The target was the quinol monooxygenase YgiN from Cytophagales: MALSTEQAFSQPKPQLVRMAQIVVDPAQLEAYNAALKEEIDASIRLEPGVLTLYAMSEKDNPTHITILEIYADSAAYKAHIQTPHFLKYKTGTKDMVTSLKLVETVPLIPGMKIKE

The starting design was a 76-residue minibinder: NKKLKKIKKELKDLLFKAQMAYRKSGVEPSKELKKYLKKLNKFAEKFFSGNFSEKEFSEQFNYYKSEFKKYEKKLQ

In silico complex, binder last:
Amino acid sequence: MALSTEQAFSQPKPQLVRMAQIVVDPAQLEAYNAALKEEIDASIRLEPGVLTLYAMSEKDNPTHITILEIYADSAAYKAHIQTPHFLKYKTGTKDMVTSLKLVETVPLIPGMKIKE
Amino acid sequence: NKKLKKIKKELKDLLFKAQMAYRKSGVEPSKELKKYLKKLNKFAEKFFSGNFSEKEFSEQFNYYKSEFKKYEKKLQ
């Protein structure tokens, strides 16, 4: 079949790409960042379908955090939100988060990779 | 103030539940749930800023608590 011979040129599976935009209670920012680090470290280590969880804060406004989330597919995402480390993070930070916006995206360049 | 702290906890709990319902809807959350969470976030920002009418707050908070019942099954 022509598709099998196209592995060098094949289209990657549709990735799920989202941004989480989070506002954190300033008094709890240090604790939030620690919980987020623990969750991201576990996700990258334990879940092959979690391709990127790139967390960043605004330079002059550190309570405003964005996470670029890339999952191999929707099944990987559904599995991720059921993991013990994700649930620990969500329940443990419940009282620290004052806003969450999940921004649905369409990748402009399919198959784009984060270079090492 | 002990009463204010309890209300803050209840609002944060509702935000948490709404956010989890949104995430558990996967890639296709309903338009209604998207709109609900957007409005709830704005309401919460107004409350945490400290500039709010007690009457307006009570009416709106009761509304958001009641409306969330439409999405409770998403949490299971």

The site on the target comprised strand residues L16 to R18, Y71, T98 to L102 and E104, loop residue V97, and helical residues S74, Y77, I81, F86, L87, K90, T91, K94 and D95. All structures and outcomes below were computed, and none was confirmed by experiment.

Round 1 made the edit Y22F in the binder's first helix. The starting design had no reliable pose, so no contacts could be assigned to Y22. The variant was predicted to bind less strongly than the start. It also lacked a reliable pose, leaving the cost of removing the hydroxyl unexplained.

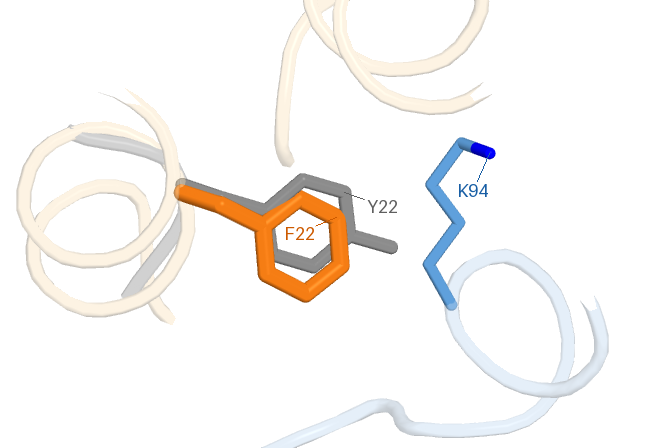
Y22F near target K94, with the old binder laid onto the new pose, the old side chain gray, the new one orange and target residues blue. Only one of the repeated predictions is pictured each time, with dashes for its possible hydrogen bonds; some don't hold up in repeat predictions, and the text doesn't count them.

Round 2 combined N41Q in the second helix with F52L in a loop, again without known contacts. For predicted binding, the pair was harmful. The pose remained uncertain, and the starting design was kept.

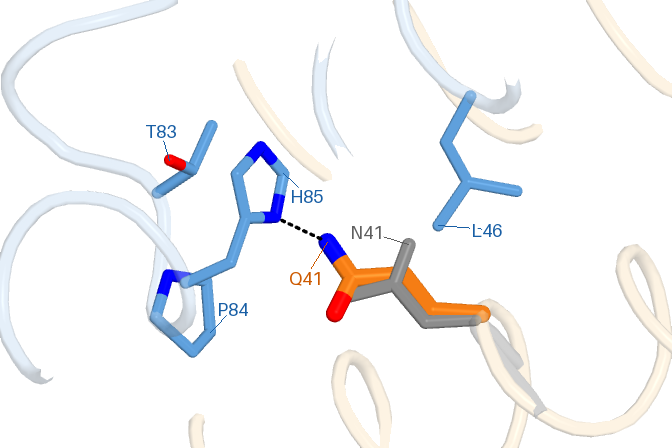
N41Q near target T83, P84 and H85, with the old binder laid onto the new pose.

Round 3 paired R23E in the first helix with V27W in the following loop, where neither old residue had assignable contacts. Afterward, the binder was predicted to hold the target far more tightly, and this became the best design so far. A definite pose emerged: E23 formed a salt bridge with target R18 and hydrogen bonds with Y77, while W27 lay against target L16, V17, R18, Y71 and Y77. Charge reversal beside an arginine and a broad aromatic ring could both have helped, but this round did not separate them.

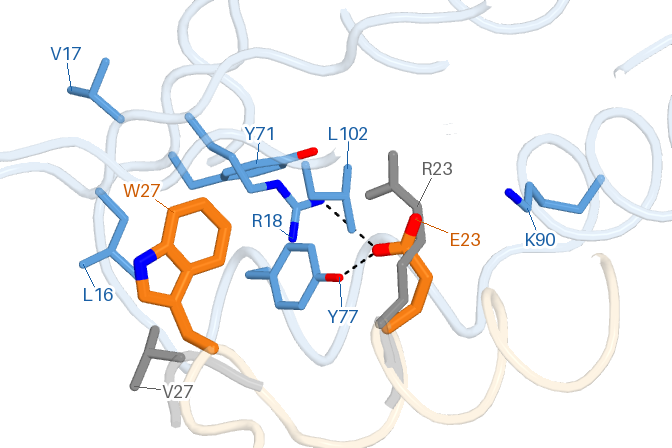
R23E and V27W with target L16, V17, R18, Y71 and Y77.

Round 4 introduced W27V, replacing that tryptophan, and Y71I, at a residue in the binder's third helix with no persistent target contact. In the model, the combination was detrimental to binding. V27 reached only target L16, and binder E45 lost a hydrogen bond to target S99, although binder D13 gained packing against K94. Valine was probably too small for the patch, though Y71I may have contributed.

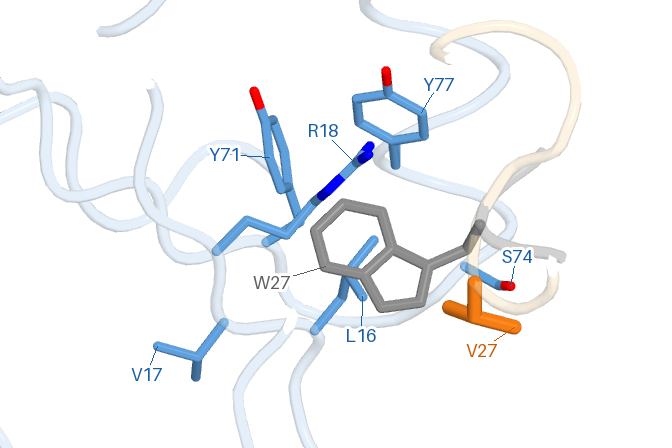
W27V with target L16, V17, R18, Y71 and Y77.

Round 5 tested K9W in the first helix, where lysine formed a salt bridge with target D95 but lay near the like charge of K94. With this edit, the binder was expected to hold the target about as firmly, and the lysine was kept. W9 only grazed both residues. Losing an attraction and a repulsion together may have left little net change.

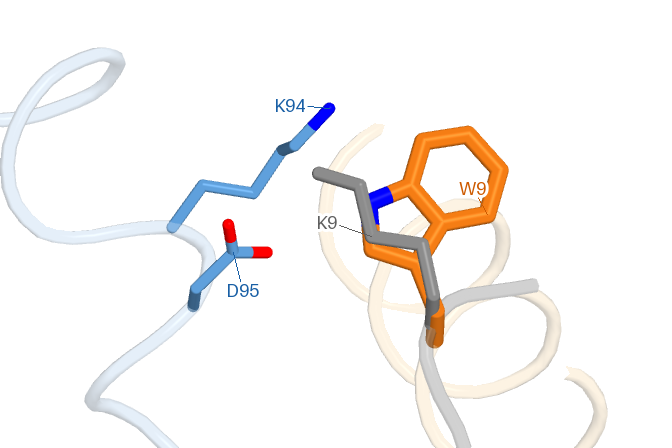
K9W with target K94 and D95.

Round 6 made F16L in the first helix, where phenylalanine rested on target K90, T91 and K94. The variant was predicted to bind far less strongly than the best design so far, and its pose became uncertain. Lysine side chains offer long hydrocarbon stems, which a flat ring probably covered better than leucine could.

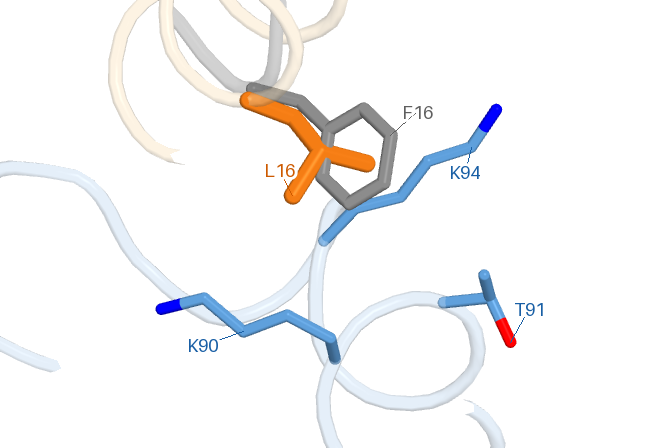
F16L with target K90, T91 and K94.

Round 7 tried E23S, replacing the glutamate that engaged target R18 and Y77. For computed binding, the edit was very harmful, and no dependable pose remained. Serine was probably too short to reach those partners or to offer much packing instead.

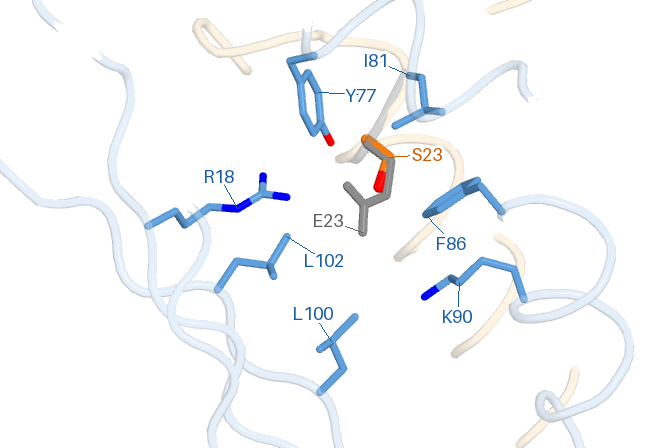
E23S with target R18, Y77 and K90.

Round 8 combined F16L with N41W and F48V in the second helix. F16 had covered target K90, T91 and K94, N41 had hydrogen bonded to the backbone of target L100, and F48 had leaned on T98. The resulting binder was predicted to hold on far more loosely and had no settled pose. F16L alone had done the same, so the other edits could not be judged.

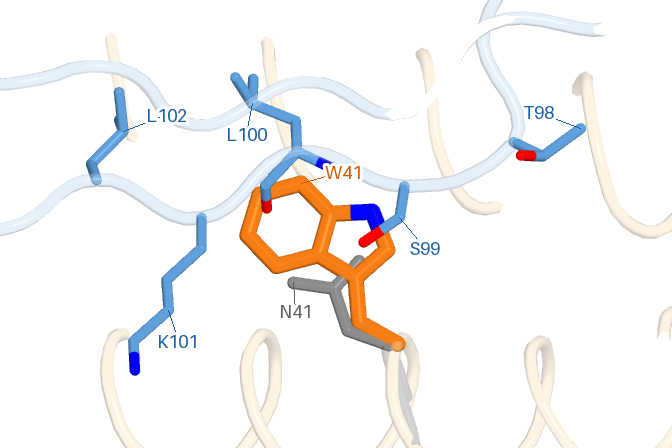
N41W near target T98 to L102, with the variant laid onto the earlier design's pose.

Round 9 paired P29H, at a loop residue that just brushed target E104, with N41I, at the asparagine bonded to the L100 backbone. In the prediction, the pair was severely detrimental to binding, and the pose became uncertain. Isoleucine's side chain cannot hydrogen bond, a plausible cause, although losing the proline may also have loosened the loop.

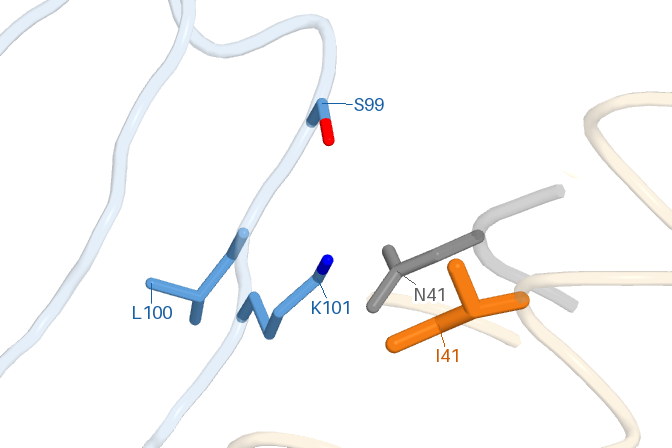
N41I with target S99, L100 and K101.

Round 10 changed the same asparagine alone, through N41P. The modelled binder held the target far less firmly and had no reliable pose. Proline both lacks the side-chain amide and disrupts helices, so either effect could have been responsible.

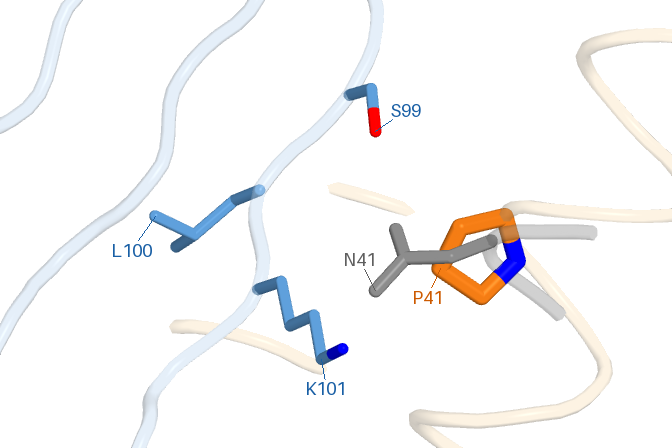
N41P with target S99, L100 and K101.

Round 11 made E23Y, again replacing the partner of target R18 and Y77. The variant was predicted to bind more strongly and became the best design so far. Y23 packed against a different patch, formed by target I81, F86, K90, L100 and L102, while binder E45 lost its hydrogen bond to S99. The salt bridge was therefore dispensable in the model. Position 23 apparently needed enough reach to engage the target, with aromatic packing serving better than charge.

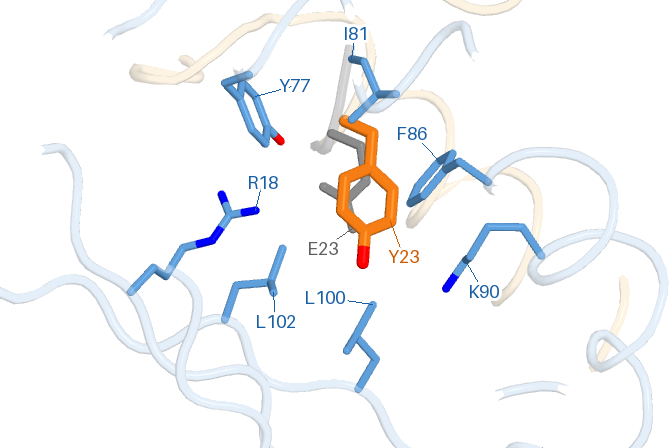
E23Y with target R18, Y77, I81, F86, K90, L100 and L102.

Round 12 introduced D13E and F16K in the first helix. D13 had formed a salt bridge with target K94, beside the contacts of F16 with K90, T91 and K94. For predicted binding, the pair was very harmful, and no clear pose survived. D13E preserved charge, whereas F16K traded the ring for a positive charge beside target lysines, making it the likelier cause.

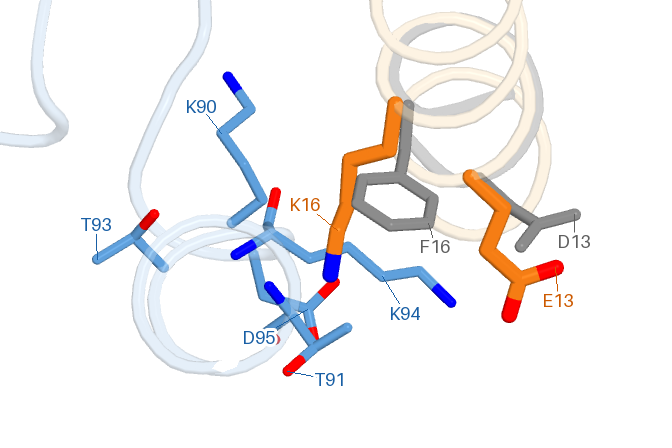
F16K and D13E near target K90, T91, K94 and D95, with the variant laid onto the earlier design's pose.

Round 13 tested W27L, at the loop residue spanning target L16 to R18, Y71 and Y77. After this edit, the binder was expected to hold on more loosely. L27 retained only target L16 and R18. Other contacts shifted, with binder Y22 gaining a hydrogen bond to the L102 backbone and Y23 leaving I81. Hydrophobicity alone seemed insufficient without tryptophan's breadth.

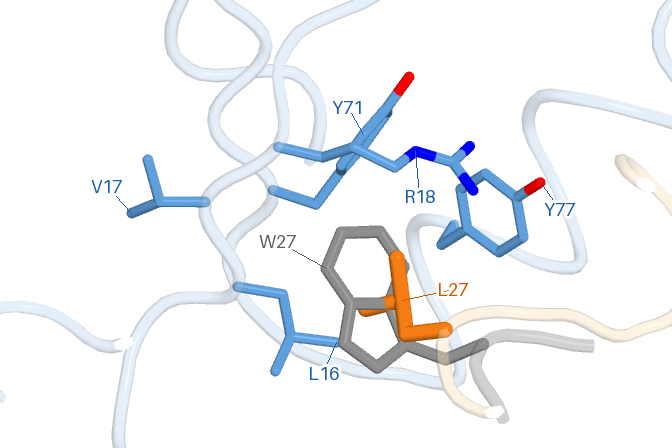
W27L with target L16, V17, R18, Y71 and Y77.

Round 14 made L37F in the second helix, where leucine scarcely reached target L100. The edit was beneficial to modelled binding and was carried forward. F37 packed against L100, binder Q19 gained a hydrogen bond to target K90, and binder E45 regained its bond to S99, while Y23 withdrew from L100 and L102. The larger side chain probably closed a gap over the target strand.

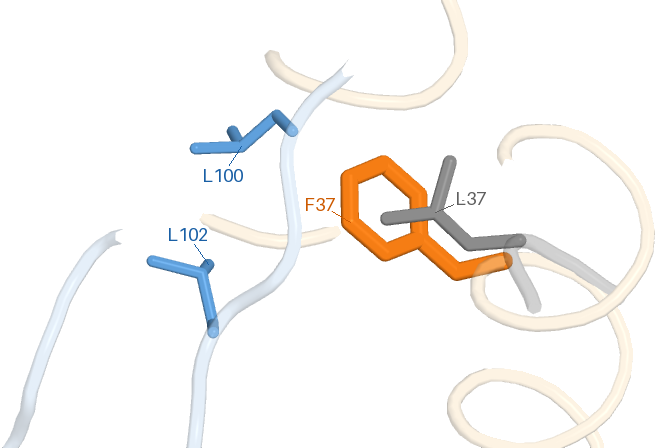
L37F with target L100 and L102.

Round 15 combined W27V, at the tryptophan covering target L16 to R18, Y71 and Y77, with K65Y, at a third-helix residue without lasting target contact. The binder was predicted to hold the target far less firmly. V27 touched only target L16 and S74, Y65 found no steady partner, and binder Q19 lost its bond to K90. Shrinking position 27 was again the likely cause, though K65Y was never tested alone.

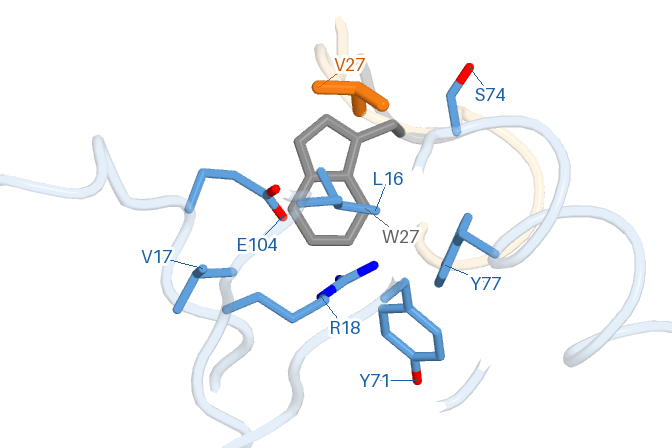
W27V with target L16, V17, R18, Y71, S74 and Y77.

Round 16 combined L15W in the first helix with K38N and K42D in the second. L15 had only skimmed target V97 and T98, and neither lysine had a steady contact. The variant was predicted to bind more strongly, and all three edits were kept. W15 spread across target V97 to L100, D42 grazed K101, and N38 stayed clear of the target. Binder Y23 gained a hydrogen bond to K90, while F37 left L100 and rested on L102. The tryptophan's added packing was a plausible cause, but reduced positive charge could also have helped.

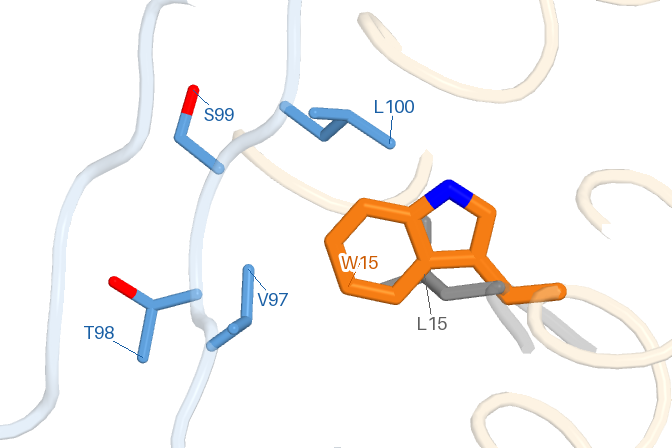
L15W with target V97, T98, S99 and L100.

This was the best design overall, carrying L15W, R23Y, V27W, L37F, K38N and K42D, with a confidently modelled interface and far stronger predicted binding than the start: NKKLKKIKKELKDLWFKAQMAYYKSGWEPSKELKKYFNKLNDFAEKFFSGNFSEKEFSEQFNYYKSEFKKYEKKLQ

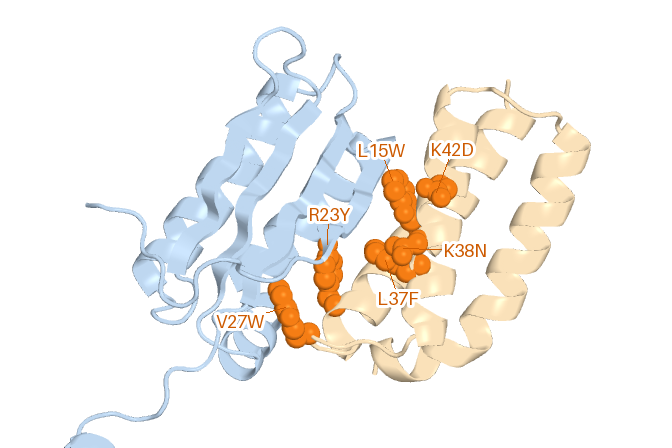
The final complex, with the target pale blue, the binder pale orange and side chains that differ from the start as orange spheres.

For this target, the predictions favored large aromatic side chains on the binder. The clearest cases were F16 over target K90, T91 and K94, Y23 against I81, F86 and K90, and W27 across L16 to R18, Y71 and Y77. Binder F37 along the target strand was also favored, as was W15, though only in combination. Polar contacts accompanied this packing: binder N41 and K12 bonded to the backbones of target L100 and D95, binder Q19 bonded to K90, and binder D13 and K34 paired with K94 and E104. Of these, N41 had the most support for being kept, although its hydrogen bond was never tested cleanly. The predictions argued against smaller aliphatic residues at binder positions 16 and 27, serine at 23, proline at 41 and, less certainly, positive charge at 16.